Side-chain swaps in a nanobody against a cyclophilin-like protein

The target, a cyclophilin-like protein from Bacillales: MIPIHIIVGGSTFTATLNNNETTQALIAQFPMTIQMKELNGLEKYNDLPEELPAASTERPETIHAGEIMSWSGNTLVLFYQTFSNSYGGYVLLGSVDDPSNLAATLGSGHVQVTWSLAE

The starting nanobody binder, numbered sequentially like the target: QVQLQESGGGLVQAGGSLRLSCAVSGSISSIGVMDWYRQAPGKQRELVASLLGRSSTNYADSVKGRFTITRDNAKNTVYLQMNSLKPEDTAVYYCHAIPKWFRLPRGEGEYWGQGTQVTVSS

Backbone model:
Amino acid sequence: MIPIHIIVGGSTFTATLNNNETTQALIAQFPMTIQMKELNGLEKYNDLPEELPAASTERPETIHAGEIMSWSGNTLVLFYQTFSNSYGGYVLLGSVDDPSNLAATLGSGHVQVTWSLAE
Amino acid sequence: QVQLQESGGGLVQAGGSLRLSCAVSGSISSIGVMDWYRQAPGKQRELVASLLGRSSTNYADSVKGRFTITRDNAKNTVYLQMNSLKPEDTAVYYCHAIPKWFRLPRGEGEYWGQGTQVTVSS
């Protein structure tokens, strides 16, 4: 398990990533400050410049606020709402430890987010 | 809308090779996930190979090293190259696609082909 920080404005969220080829390739780019775009009122995402190695994909029945996934090889996704899902093709990376204020802190539009290792 | 049409199935001897094709209507570049599934008689449909985006691939353990998924953007086609075929690879193979963007909560935009039979004789 890999502890990370997700920093939005003045707020720091702690999160935990799984340890696999995909997450290792992701954290190799840390620290990174990226604009994350809004989709559907459910997620913020960024299309990274390089594709990540694939891992087994998931088709979760419910996506939970705070879950972190990759999509389509290079898209980093941070979900901030809980909803029923019917899609496969997600690679589960990890989750925010306490997502209680995540939605409010991220806001309704595009947002600049800093991703870093916890240590 | 995306439509998928598989071809290339057939009868082959064990140890042989086949290449399955999945012709994609619309732009293949708009697709975020391309998969091949298979379903053998009396078994559940199982994921065989995934192509995430342009080049990120993942395979079921049972086919790793023998099967390769690729895409040809010019031909708007996804392939499954199947080498060193075994009788246990006998199944109907299905192409599956999910568009890259506009993942609506209701799952609109997930598409399946009709399947192509692969039979491997000993």

All structures and outcomes here were computed rather than measured, and may not reflect real binding.

Introducing P to T at position 99, in the binder's CDR3, kept its predicted affinity about the same. Both residues only grazed target W71. Binder K100 lost its salt bridge to target D47 at no evident cost, and the starting design remained the parent sequence.

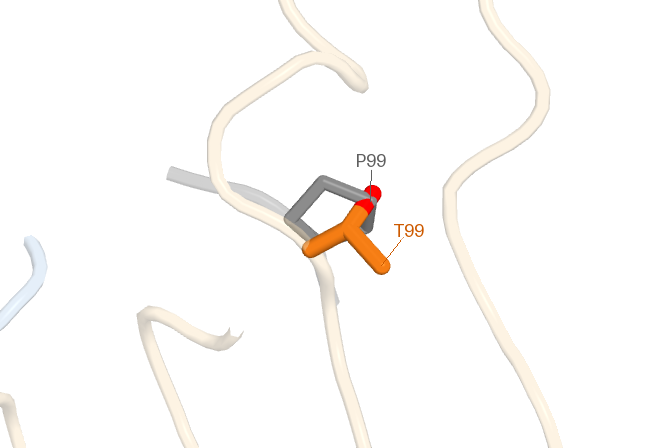
P to T at position 99, with no target residue close enough to draw; close-ups show old side chains in gray, new ones in orange and target residues in blue. Throughout, dashed lines are the polar contacts of just the one model drawn; the text follows the consensus of the predictions, so the two can differ.

The variant with R to Y at position 54, in CDR2, was predicted to bind about as well as the parent sequence. Both residues hydrogen-bonded to target E51 through the backbone, which probably made the side chain dispensable. The swap was not kept.

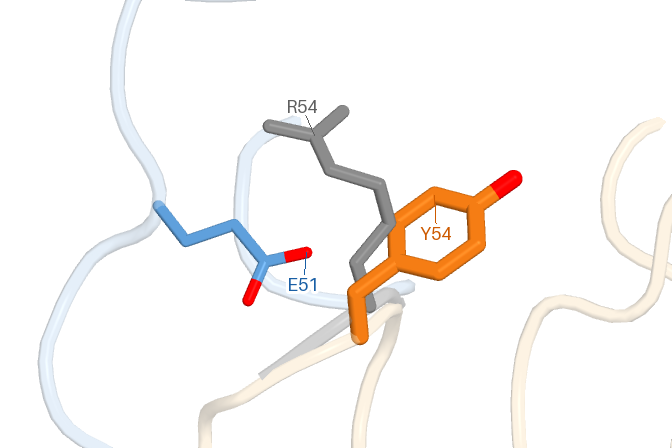
R to Y at position 54, with target E51.

For N to V at position 58, in CDR2, the model gave improved binding. The asparagine had packed only on target A55, whereas valine lay against target A54, A55, S56 and T57. A compact nonpolar group apparently suited this loop of small residues, even though binder S56 lost some contacts. This variant became the parent sequence.

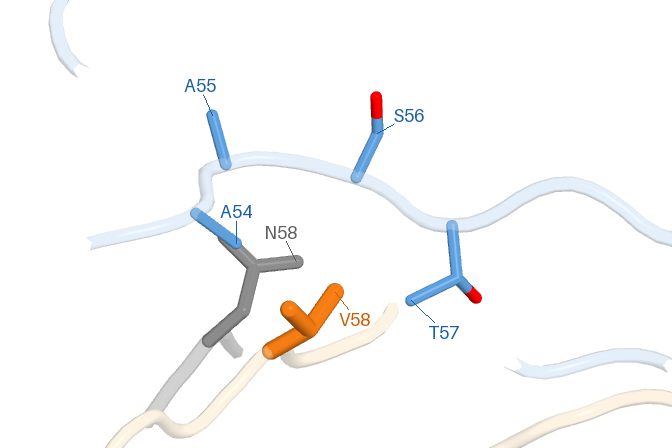
N to V at position 58, with target A54, A55, S56 and T57.

Introducing V to P at position 33, L to K at 52, W to M at 101 and E to D at 110 sharply decreased predicted affinity. Binder V33 had packed on target W71, and binder L52 on target T57 and S72. The variant could not be placed reliably, so no single swap could be blamed, and all were dropped.

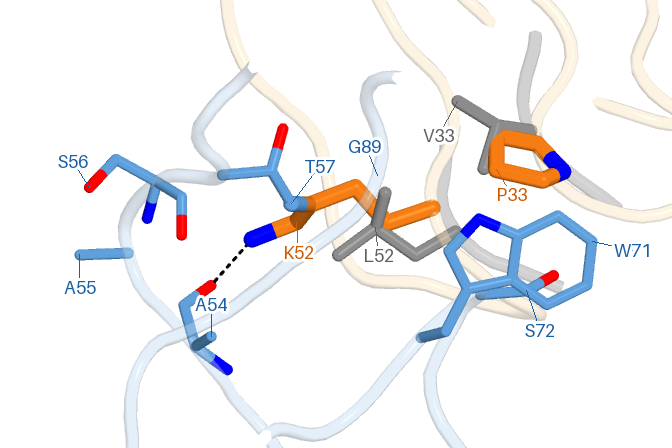
L to K at position 52 and V to P at 33, with target residues including T57, W71 and S72.

R to E at position 54 left modelled binding level with the parent sequence. A salt bridge and packing with target E51 disappeared, but the backbone hydrogen bond survived. Tolerance of even a reversed charge again suggested that the backbone mattered most. Arginine stayed.

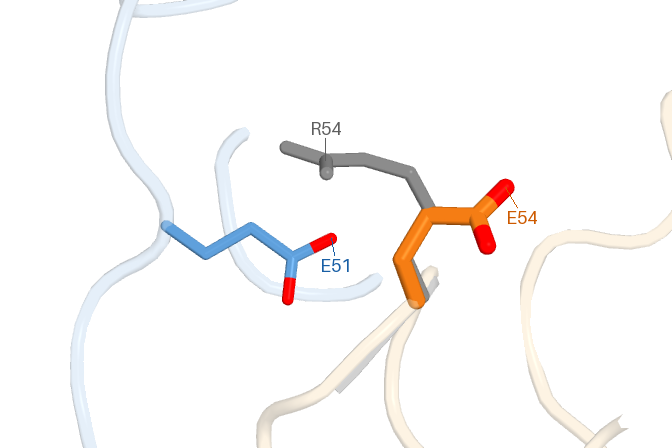
R to E at position 54, with target E51.

Introducing S to G at position 50, in CDR2, greatly lowered predicted affinity. Serine had only brushed target T57, glycine made no lasting contact, and binder K100 lost contacts with target W71, S72 and T75. Similar K100 losses were harmless in other variants, so the contacts did not explain the drop. Glycine may have loosened the support for CDR2, and it was rejected.

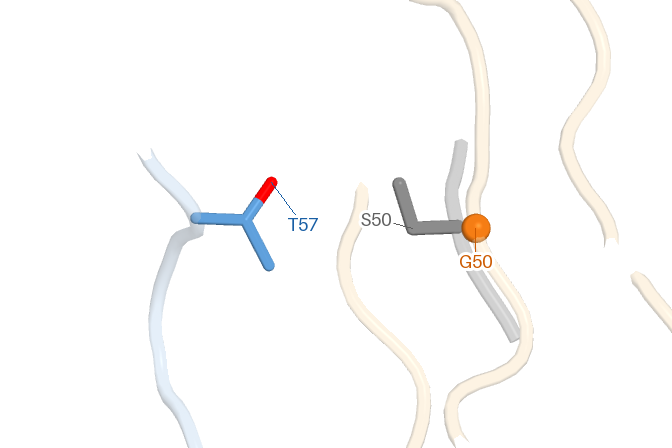
S to G at position 50, with target T57.

The variant with L to N at position 52, G to H at 53, E to M at 108 and E to Y at 110 was a far weaker predicted binder than the parent sequence. Binder L52 and G53 had sat beside target S72, and both glutamates near target Y87. Lost leucine packing or crowding at position 53 could have contributed, but no dependable binding arrangement emerged. The set was discarded.

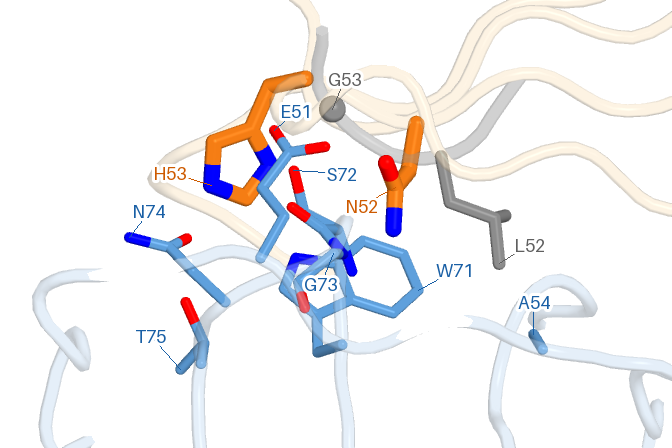
L to N at position 52 and G to H at 53, overlaid on the earlier pose, with target residues including E51, W71 and S72.

For F to K at position 102, in CDR3, the model gave essentially unaltered binding. Lysine, like phenylalanine, made only glancing contact with target Y87, so the ring seemed to contribute little. The parent sequence stood.

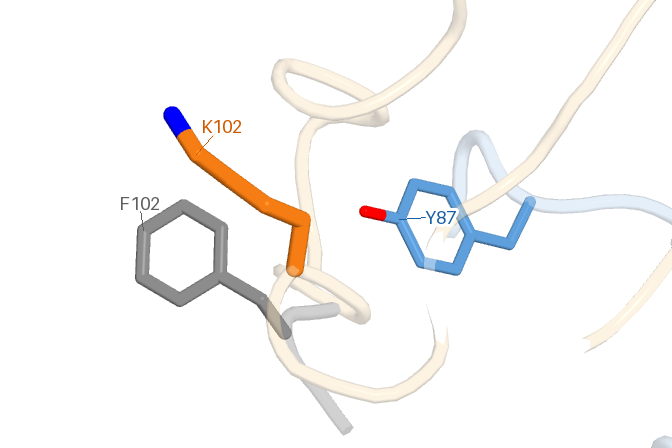
F to K at position 102, with target Y87.

Introducing L to V at position 52, S to Y at 56, G to F at 107 and E to T at 110 strongly decreased predicted affinity. The new residues all touched the target, with tyrosine packing on target P53, A54 and T57. However, binder positions 55 and 56 lost their backbone hydrogen bonds to target E51, and binder V58 left target A54 and A55. The bulky ring may have displaced CDR2, though its effect was not isolated. None was kept.

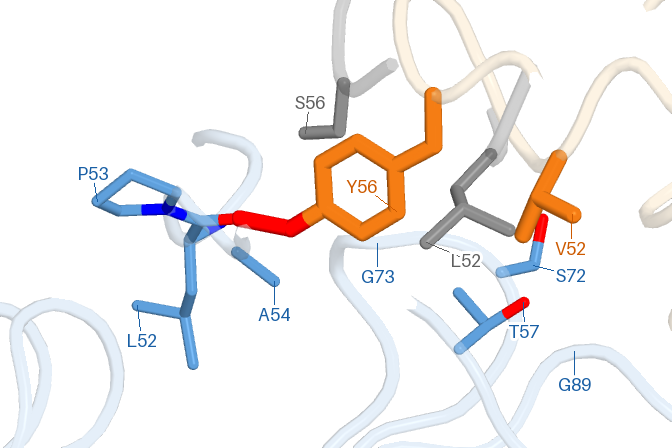
S to Y at position 56 and L to V at 52, with target residues including P53, A54, T57 and S72.

F to N at position 102 left expected binding flat against the parent sequence. A backbone hydrogen bond to target Y87 appeared while binder K100 and Y37 lost contacts. Position 102 again looked permissive, and phenylalanine stayed.

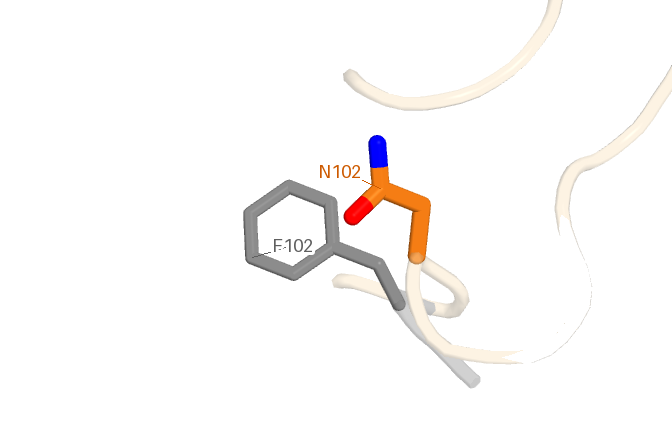
F to N at position 102, with no target residue close enough to draw.

Introducing S to T at position 56, in CDR2, raised predicted affinity. Threonine kept the serine's hydrogen bonds to target E51 and the backbone of target L52, added another to E51, and packed on target P53. Its extra methyl group plausibly filled a little space while preserving the useful hydroxyl. This variant became the parent sequence.

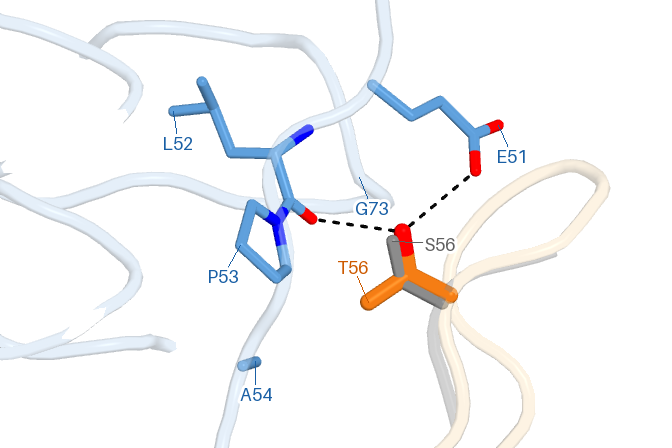
S to T at position 56, with target residues including E51, L52 and P53.

The variant with R to L at position 54, T to G at 57, P to R at 105 and G to K at 107 was a weaker predicted binder than the parent sequence. Binder positions 105 and 107 lost backbone hydrogen bonds to target S86, as did binder L104 to target Y87 and binder T56 to target E51. New CDR3 packing apparently did not compensate. The cause could not be narrowed to one swap, and all were dropped.

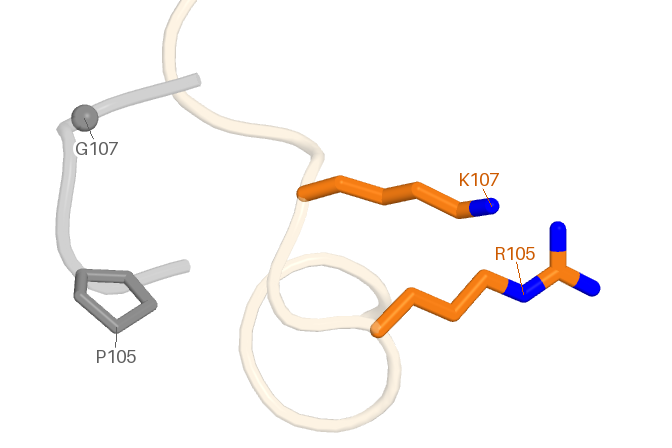
P to R at position 105 and G to K at 107, with the old binder overlaid on the new pose and no target residue close enough to draw.

For G to D at position 53, in CDR2, the model gave severely impaired binding. Glycine had rested lightly against target E51, S72 and G73. Aspartate gained a backbone hydrogen bond to target S72 but put a negative charge beside target E51, and binder T56 and V58 lost contacts. Repulsion and crowding were the likely causes, and glycine was retained.

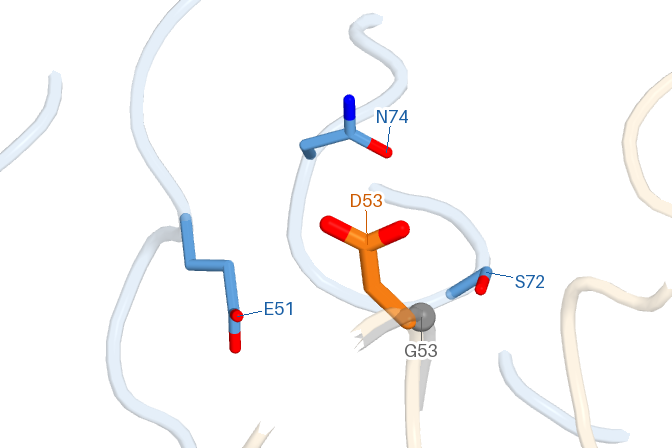
G to D at position 53, with target E51, S72 and N74.

Introducing G to R at position 32, V to Y at 33, L to F at 104 and G to F at 109 greatly decreased predicted affinity. The first two residues, in CDR1, had met target S72 and W71, while the others had bonded to target Y87 through their backbones. The larger side chains may not have fitted, but the complex was too uncertain to tell. The parent sequence stood.

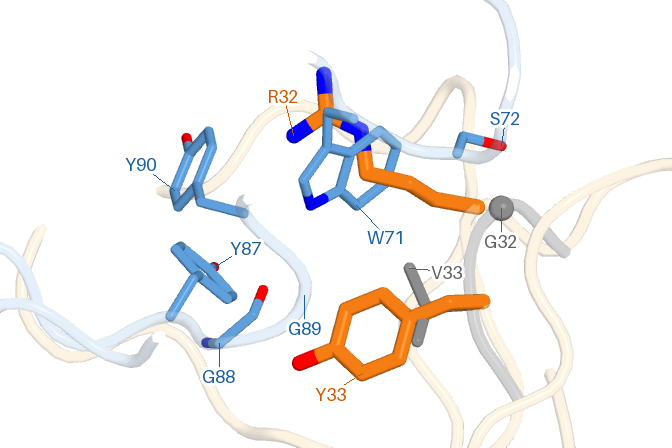
V to Y at position 33 and G to R at 32, overlaid on the earlier pose, with target residues including W71, S72 and Y87.

L to I at position 104, in CDR3, left modelled binding about level with the parent sequence. The backbone hydrogen bond to target Y87 persisted, as might be expected of so conservative a swap. Leucine stayed.

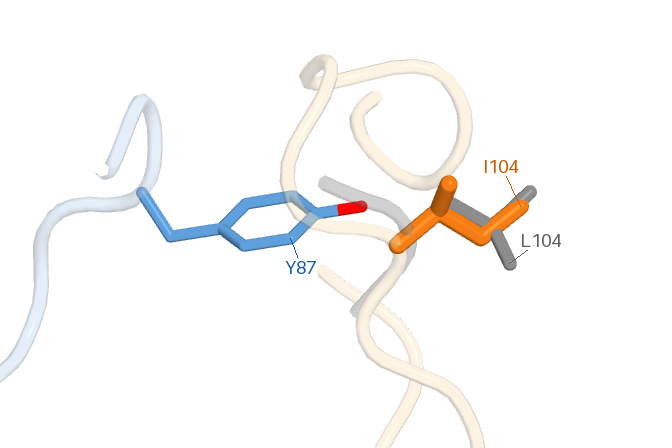
L to I at position 104, with target Y87.

Introducing G to S at position 32, in CDR1, sharply lowered predicted affinity. Serine kept the backbone hydrogen bond to target S72 and added packing on target W71. Yet binder L52, V58 and I98 lost packing on target T57, A55 and Y87, respectively. Even a small side chain here seemed to shift the binder, and the swap was rejected.

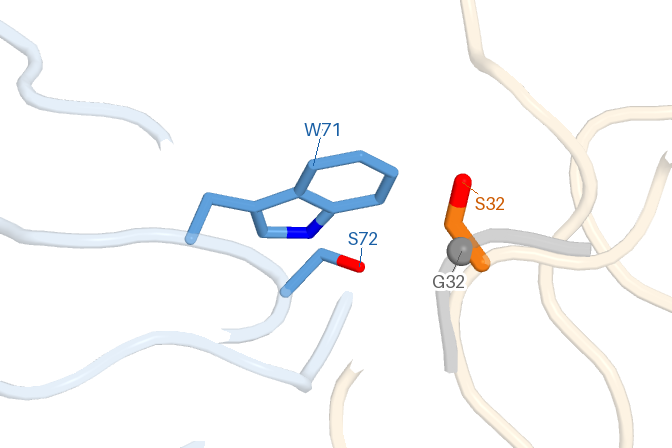
G to S at position 32, with target W71 and S72.

The variant with I to F at position 98, W to R at 101, F to K at 102 and P to R at 105, all in CDR3, was a stronger predicted binder than the parent sequence. Binder F98 packed on target R59, Y87 and G88, where isoleucine had met W71 and Y87. The tryptophan had lain on target Y45, but binder R101 packed on target L39, W71, Y87 and Y90 and formed a salt bridge with target E43, largely taking over from binder R103. Binder K102 traded a backbone bond to target Y87 for packing on target Y45 and a salt bridge to target D47, while binder R105 made no stable contact. Since lysine at 102 had been neutral alone, the gain may have come from the loop rearranging. All four swaps were kept.

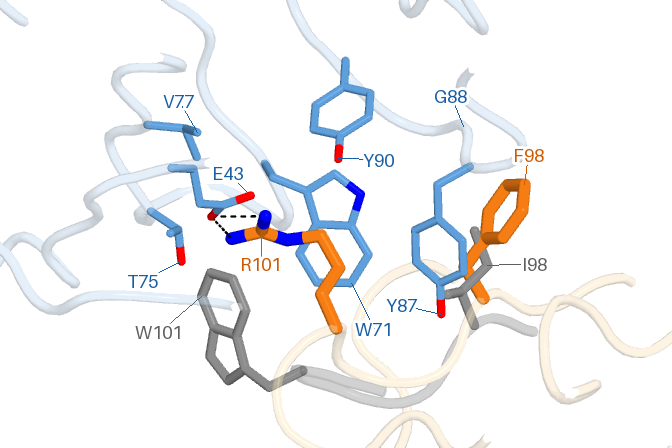
W to R at position 101 and I to F at 98, with target residues including E43, W71, Y87 and Y90.

This was the best design overall, predicted to bind far better than the start through a confidently modelled interface. It carried T56, V58, F98, R101, K102 and R105.

The final sequence: QVQLQESGGGLVQAGGSLRLSCAVSGSISSIGVMDWYRQAPGKQRELVASLLGRSTTVYADSVKGRFTITRDNAKNTVYLQMNSLKPEDTAVYYCHAFPKRKRLRRGEGEYWGQGTQVTVSS

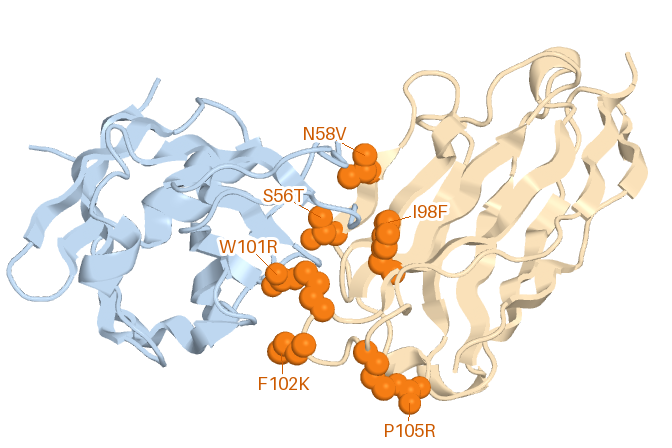
The final complex, with the target in pale blue, the binder in pale orange and side chains that differ from the start as orange spheres.

Against the target loop from E51 to T57, the predictions favored compact CDR2 side chains: threonine at binder position 56 to hydrogen-bond and pack, and valine at 58 for nonpolar contact. In the target's aromatic patch of W71, Y87 and Y90, they favored an arginine, finally at binder position 101, whose long chain could pack while its charge reached target E43. Binder F98 on target Y87 and binder K102 near target D47 accompanied it, though their separate contributions were unresolved.

The predictions also favored keeping binder G32 and G53 beside target S72, along with binder S50. Binder V33, L52 and E110 were swapped only in groups that fared poorly, so retaining them was the cautious choice, whereas position 54 tolerated varied side chains. The things to avoid were a negative charge at binder position 53 next to target E51, added bulk at the two glycines, and new local contacts that came at the expense of CDR2's fit.